Client: This site on a probable RuBisCO transcriptional regulator mixes oily side chains with charged and polar groups. How can a minibinder cover the former while satisfying the latter?

The target sequence: MRSKLPPLNALRVFEVAARAGSYSAAARELNLTHGAVSRHITILEDWLGQPLFVRDGQSMVASGHARAFAREVSAAFDHIADAAERYGKSRHRKVIRVSAAATVAMRWLIPRLPLFTAICPDVDVRVSTTLTTDSALRGSFDLAIRREVPADGQYQAWPLFEERNTVIASPALIEQTAISSVEQLAAETWLTTESRPSDWERWTQAVGQPTLRASRTLRFDHFFVTLQAVVDGLGFGIGPFPTLDADCTAGRLQKPFPDLTSKGATYFALVPLDADKPVHMRAFVDWLRSSGEDDQSSKKK

The 69-residue starting binder: TTTIITTITDEITDTISSVTQINKIIKKFTKKAKSKKTTTTKKKKLKKKIKALKKTNTTLIKDTITIIK

Here is the predicted structure of the unmutated complex.
Amino acid sequence: MRSKLPPLNALRVFEVAARAGSYSAAARELNLTHGAVSRHITILEDWLGQPLFVRDGQSMVASGHARAFAREVSAAFDHIADAAERYGKSRHRKVIRVSAAATVAMRWLIPRLPLFTAICPDVDVRVSTTLTTDSALRGSFDLAIRREVPADGQYQAWPLFEERNTVIASPALIEQTAISSVEQLAAETWLTTESRPSDWERWTQAVGQPTLRASRTLRFDHFFVTLQAVVDGLGFGIGPFPTLDADCTAGRLQKPFPDLTSKGATYFALVPLDADKPVHMRAFVDWLRSSGEDDQSSKKK
Amino acid sequence: TTTIITTITDEITDTISSVTQINKIIKKFTKKAKSKKTTTTKKKKLKKKIKALKKTNTTLIKDTITIIK
């Protein structure tokens, strides 16, 4: 059963006012008077039974909770706009909406997208990133790039590439500690990521050191944070390749033991089985697969 | 015309939580660096780690602002 929706015009005005930071800015963006904006905000506040804006000096500003609500509303409007675009006004446009984890999006997919654009210049590729592992249902997408294939059988899946994991550190830290053997890592700080709890264990097992333990461990919520901390010399991490090859080439990272690797994640392209697969969508999937195969090759590329 | 678009999904929230986590670690290391049981050599190592953590926080905030545009 659907709950009642708030007044939609008032909700739209609220989202703009919260995003723009003032009633006057919202009035200009919406081509409304300040009084009309104020009236819509009052209608929404009355409907909710809660204030959204509070006085700050001579102006009204959104509260912290209201800003969080506005972000949720903005995301919902984006979904509505995407659905409308697919159905009608922009159905002639060739749009591919890709959902991918932040690391693979930022470090693998987005840098390669110009190559696809050169092949298919009339296709808009829109990439959204998420740090949550599983809410495909939270947003519409045409294709997802994920580390796992959902067990529900609702997706066609293609492997893109397999990552190999190894120890990484900043060049300065490697020089400073003079690391030359795996056993020496026990005296160092190991950096870990909450969503990757087995990275160090898998690596130590794969390299024949299953009892090796850190003297110090620092744990971060997200891999992009752990990675930045490694780059900045806080400690040693486990990093995936080929995903981080560019960071090594740029001199931000080094692999003290480049031949000692463990099996990492396999990334998959996922397309809903019930989705239309027009020619440009199939071309994108083929391009993604080719790009993944090139990265897996040991041949010069 | 082709357009490449990046859509950010709650990157600000994740950055705020990460910065908060790092600040807790900085406080812990700062307290340990002030302890009388901590040697001069260990205090120097802790100060280097605190500097690295502060640099990481600055970069995370800067990168998030750049992504949001």
């Amino acid at each position: 059963m659907r709950s009642k929706l708030p007044p939609l015009n008032a909700l739209r005005v609220f989202e703009v006012a919260a995003r723009a930071g003032s009633y006057s800015a919202a009035a200009r963006e919406l081509n409304l008077t300040h009084g009309a904006v104020s009236r819509h905000i009052t209608i929404l506040e009355d409907w909710l039974g809660q204030p959204l804006f509070v006085r700050d000096g001579q102006s009204m500003v959104a509260s912290g909770h209201a800003r969080a609500f506005a972000r949720e509303v903005s995301a919902a409007f984006d979904h509505i706009a995407d659905a409308a675009e697919r159905y009608g006004k922009s159905r002639h446009r060739k749009v591919i909406r890709v959902s991918a984890a932040a690391t693979v999006a930022m470090r693998w997919l987005i840098p390669r997208l110009p190559l696809f654009t050169a092949i298919c210049p009339d296709v808009d590729v829109r990439v959204s990133t998420t740090l949550t592992t599983d809410s495909a249902l939270r947003g519409s997408f045409d294709l997802a790039i994920r580390r796992e294939v959902p067990a529900d059988g609702q997706y066609q899946a293609w492997p893109l590439f397999e990552e190999r994991n190894t120890v990484i550190a900043s060049p300065a830290l490697i020089e400073q500690t003079a690391i030359s053997s795996v056993e020496q890592l026990a005296a160092e700080t190991w950096l870990t990521t909450e969503s990757r709890p087995s990275d160090w264990e898998r690596w130590t097992q794969a390299v024949g050191q299953p009892t090796l333990r850190a003297s110090r461990t620092l744990r971060f919520d997200h891999f992009f944070v752990t990675l930045q901390a490694v780059v900045d010399g806080l400690g040693f991490g486990i990093g995936p390749f080929p995903t981080l090859d560019a960071d090594c080439t740029a001199g931000r990272l080094q692999k003290p033991f480049p031949d000692l690797t463990s099996k990492g994640a396999t990334y998959f392209a996922l397309v809903p089985l019930d989705a239309d697969k027009p020619v440009h969508m199939r071309a994108f999937v083929d391009w993604l697969r080719s790009s993944g195969e090139d990265d897996q090759s040991s041949k010069k590329k | 015309t082709t357009t490449i678009i990046t859509t950010i999904t709650d990157e600000i929230t994740d950055t705020i939580s990460s910065v908060t986590q790092i600040n807790k670690i900085i406080k812990k290391f700062t307290k340990k660096a002030k302890s009388k049981k901590t040697t001069t050599t260990k205090k120097k190592k802790l100060k280097k780690k605190i500097k690295a953590l502060k640099k990481t926080n600055t970069t995370l905030i800067k990168d998030t602002i750049t992504i949001i545009k």

Consultant: We can compare each variant with the template, meaning the best design so far. All structures and binding effects here are computed, not measured. The start has no reliably predicted pose. Target residues in our discussion are all numbered above 100; lower numbers belong to the binder.

Client: Tell me plainly whether Q21Y+T59Y helps or harms binding.

Consultant: It harms predicted binding. Each of the binder's two helices gains a bulky aromatic ring, but neither design docks convincingly, so contacts cannot explain the loss.

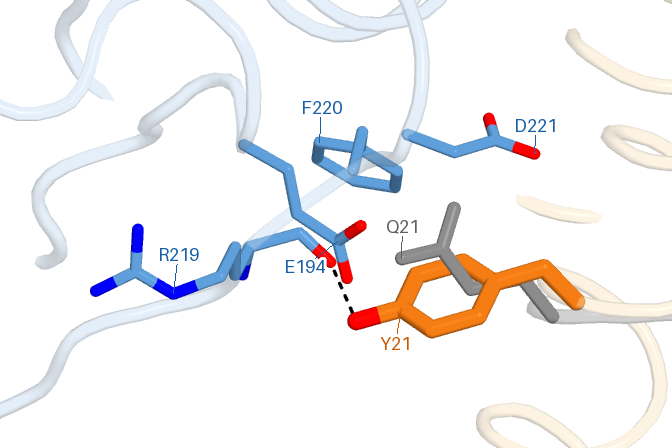
Q21Y near target R219, F220 and D221, with the old side chain gray, the new one orange and target residues blue. In every panel, a dashed line is a polar contact in that particular model; some don't hold up in repeat predictions, and the text doesn't count them.

Client: Is D10N+I25S a gain-of-affinity pair?

Consultant: No, modelled affinity falls. The first helix loses a negative charge and a hydrophobic side chain, and there is still no dependable pose to interpret.

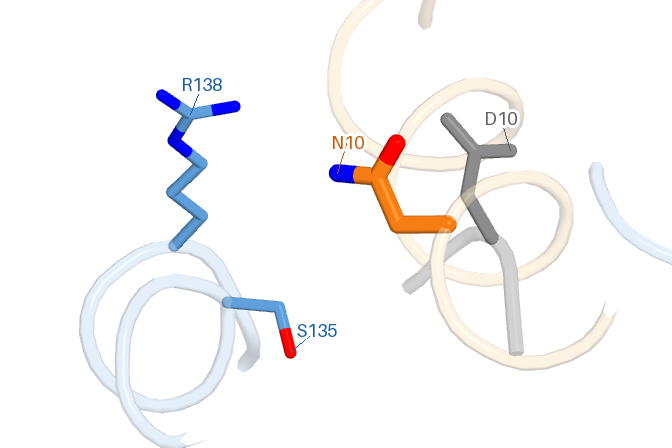
D10N near target S135 and R138, with the old binder overlaid on the new pose.

Client: Does the T7D variant bind more tightly than the template?

Consultant: No, binding is predicted to be weaker. The edit puts a carboxylate in a binder loop, but its position against the target remains uncertain.

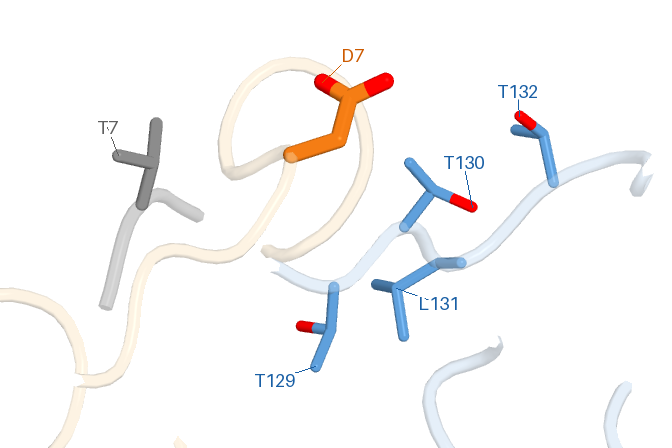
T7D beside target T129, T130, L131 and T132.

Client: How does E11Y+D14Q stack up against the template?

Consultant: Far ahead in predicted binding, and it becomes the template. A well-defined pose appears: on the first helix, Y11 rests against target F224, and Q14 against H222 and F224. Neutral side chains plausibly suit this aromatic patch better than two carboxylates, which are costly to remove from water. This variant alone cannot divide the credit.

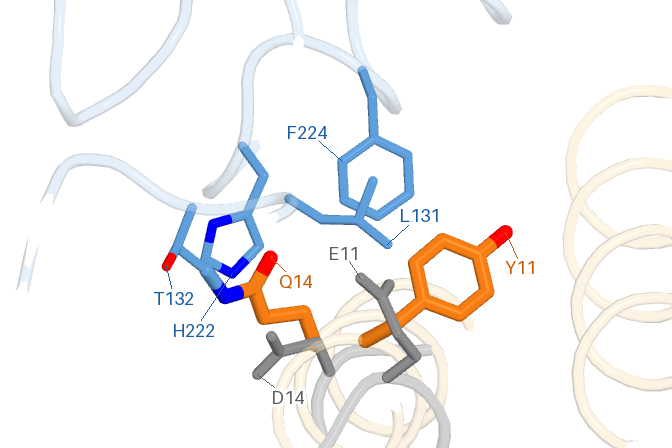
E11Y+D14Q with target L131, T132, H222 and F224.

Client: What is the net effect of T59S?

Consultant: A net loss in computed binding. Both threonine and serine at this second-helix position touch target Q228. Threonine's extra methyl group may fill the space better.

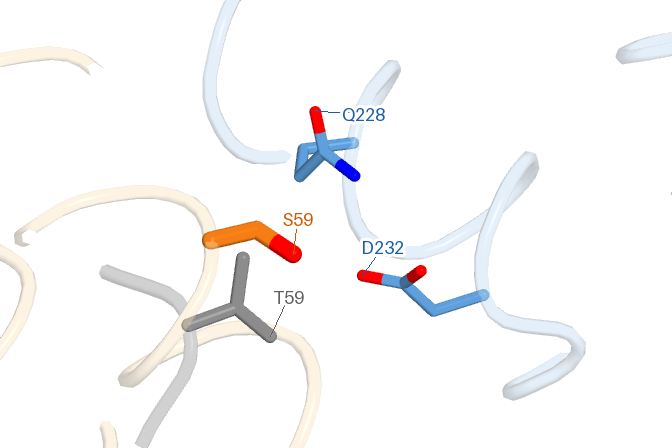
T59S near target Q228 and D232.

Client: Assume Q14A is introduced. Is binding predicted to drop?

Consultant: No, it is predicted to rise, and A14 joins the template. Alanine keeps glutamine's contacts with target H222 and F224, although binder L53 loses touch with F220. I infer that a small, helix-favoring side chain fits comfortably against those rings.

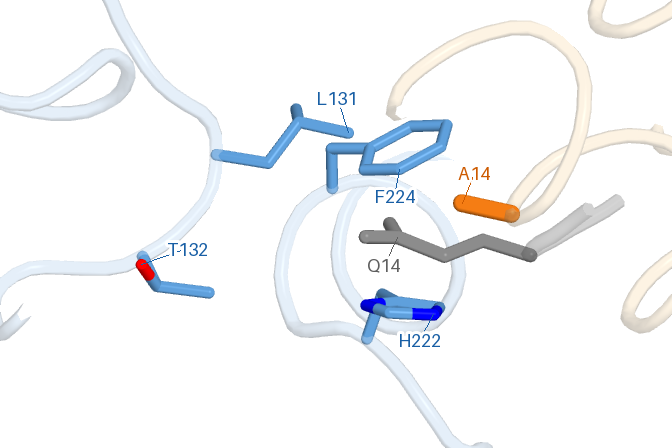
Q14A beside target H222 and F224.

Client: Does A52G+L53V help or harm?

Consultant: It harms predicted binding severely. In the template, both second-helix residues lean on target L234; the variant has no trustworthy pose. Glycine can loosen a helix, and valine is shorter and less helix-friendly than leucine, so either edit could be responsible.

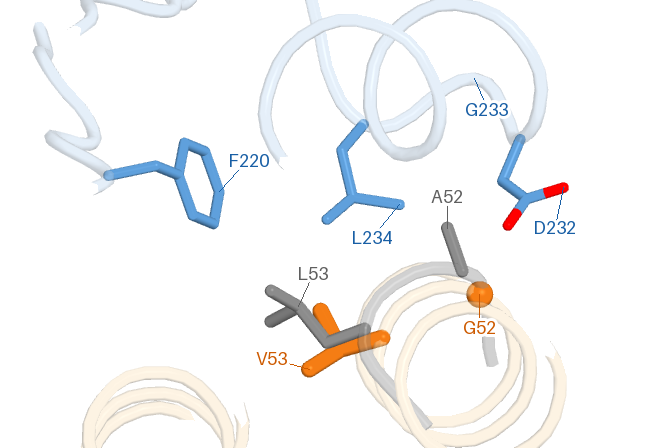
A52G+L53V with target F220, D232, G233 and L234.

Client: Is the reversal Y11E a gain-of-affinity edit?

Consultant: No, it reduces expected affinity. Tyrosine lies against target L131 and F224, whereas glutamate only grazes L131. Hydrogen bonds also rearrange at the binder's N-terminus, and I25 leaves target L218. This single edit supports a contribution from Y11 itself, probably through covering nonpolar surface.

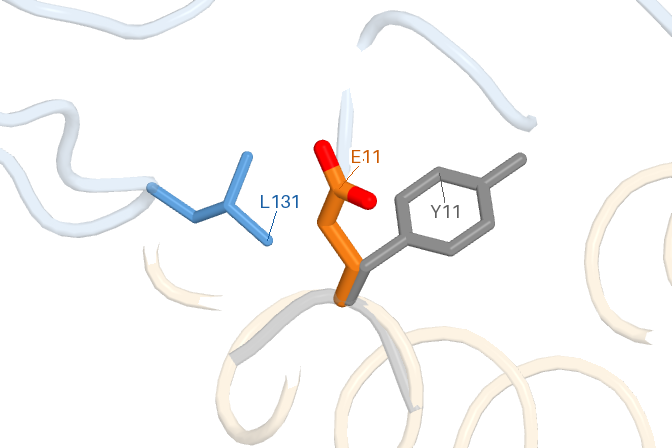
Y11E beside target L131, with the old binder overlaid on the new pose.

Client: Does Y11W bind more tightly than the template?

Consultant: No, modelled binding is essentially unchanged, so tyrosine stays. Tryptophan meets the same target residues, L131 and F224. Either aromatic seems adequate, with no reward for the larger ring system.

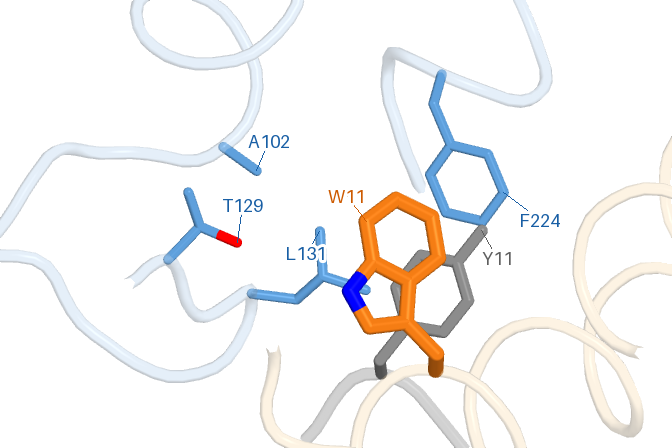
Y11W among target A102, T129, L131 and F224.

Client: Where does I25T+K55L stand against the template?

Consultant: Behind it, by prediction. On the first helix, threonine only brushes target L218, where isoleucine sits snugly. On the second, leucine still touches target D232 but cannot form lysine's salt bridge. Binder Q21 also loses contact with F220. Lost packing or lost charge pairing could each matter.

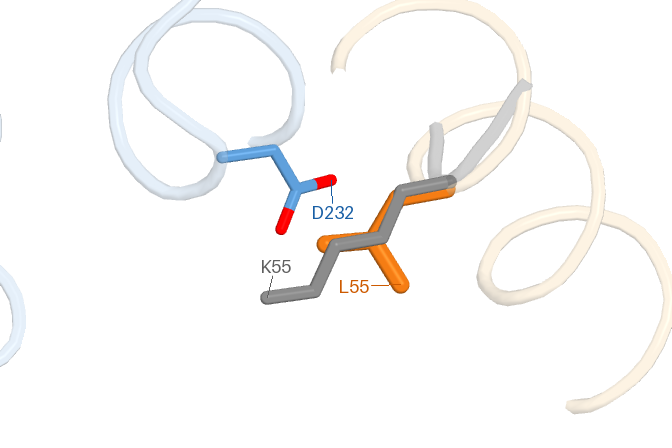
K55L beside target D232.

Client: What is the net effect of A52L+T59V?

Consultant: A predicted net loss. Position 52 still meets target L234, and position 59 still meets Q228. Binder Q21 and K48 gain hydrogen bonds, while T56 loses a backbone hydrogen bond with target D232. Leucine's bulk may shift the helix, or threonine's hydroxyl may be missed; the contacts do not settle it.

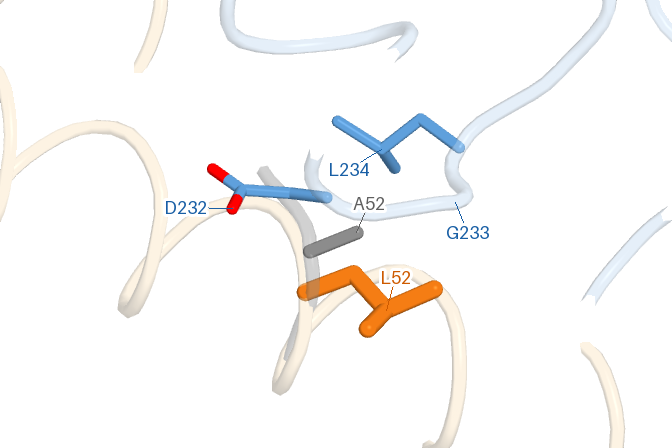
A52L near target D232, G233 and L234.

Client: Suppose T7S+S18L is introduced. Is binding predicted to drop?

Consultant: Yes, it is predicted to drop sharply, and the pose becomes uncertain. In the template, T7 just skims target T129, while S18 on the first helix sits against V225. Leucine may overcrowd a space that fits serine, though the loop edit cannot be excluded.

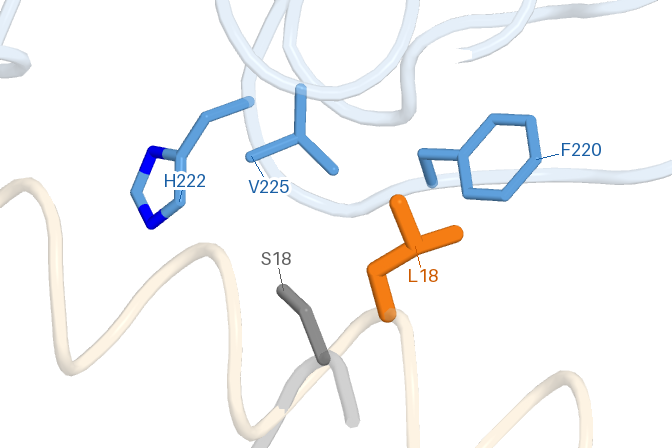
S18L among target F220, H222 and V225.

Client: Tell me whether T7D+K49D helps or harms.

Consultant: It helps predicted binding, and both edits enter the template. K49, on the second helix, hydrogen-bonds to target T189 but sits near the similarly positive R216. D49 gives up that hydrogen bond, forms a salt bridge with R216 and keeps contact with L234. Elsewhere, binder L53 regains F220, while T1 and T3 lose hydrogen bonds.

Position 7 hardly touches target T129 either way, and T7D alone fares worse in the starting design. Turning repulsion into attraction at 49 is therefore the likelier explanation, but no variant isolates it.

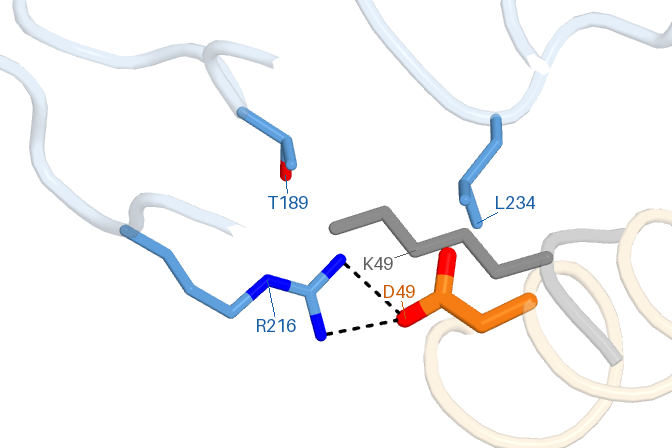
K49D with target T189, R216 and L234.

Client: Is I5T a gain-of-affinity edit?

Consultant: No, computed affinity is about the same, so I5 stays. In the binder's strand, isoleucine makes only glancing contact with target V127. Threonine adds a backbone hydrogen bond there, and binder T3 adds one with V125, yet these bring no clear benefit.

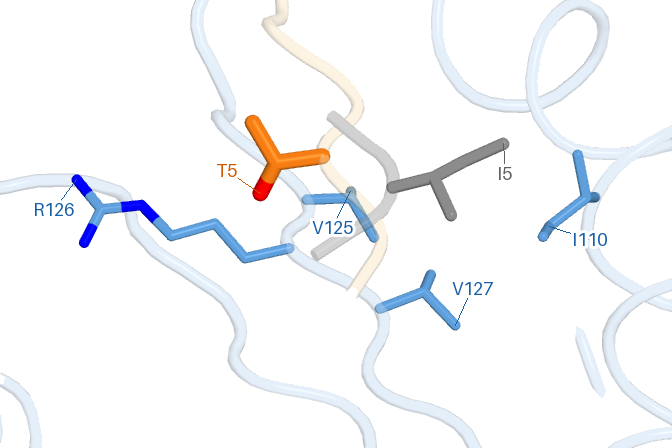
I5T near target I110, V125, R126 and V127.

Client: Does K48R bind more tightly than the template?

Consultant: No, predicted binding is roughly level, and K48 stays. Both positive side chains scarcely reach target Q176 from the second helix. Binder T3 gains contacts along the target's V125 to V127 strand, again without a clear advantage.

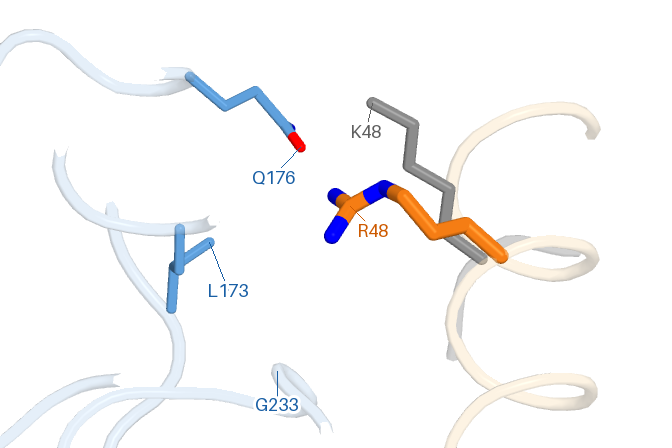
K48R near target L173, Q176 and G233.

Client: Which design comes out best overall?

Consultant: The one carrying T7D+E11Y+D14A+K49D relative to the start. It is predicted to bind far better, with a confidently modelled interface.

Its sequence: TTTIITDITDYITATISSVTQINKIIKKFTKKAKSKKTTTTKKKKLKKDIKALKKTNTTLIKDTITIIK

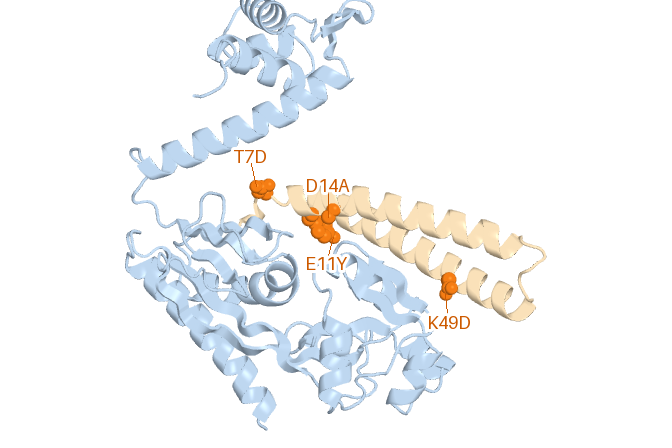
The final complex, with the target pale blue, the binder pale orange and side chains that differ from the start as orange spheres.

Client: So what does this target want from a binder?

Consultant: The predictions favor close nonpolar packing bordered by complementary charges. On the first helix, they favor alanine at 14 against target H222 and F224, and an aromatic at 11, although its contacts with L131 and F224 appear in earlier models and not the final one. S18 and L60 meet target V225, while Q21, I22 and L53 cover F220.

On the second helix, they favor keeping A52 and L53 against target L234, threonine at 59 beside Q228, an acid at 49 facing R216, and K55 and T56 engaging D232. Binder I4 adds backbone pairing with target V127. Several of these preferences rest on paired edits or modelled contacts alone.

The predictions argue against glutamate at 11 and serine at 59. More tentatively, they discourage bulk at 18, glycine or leucine at 52, smaller side chains at 25 and 53, a positive charge beside target R216, and giving up the salt bridge to D232.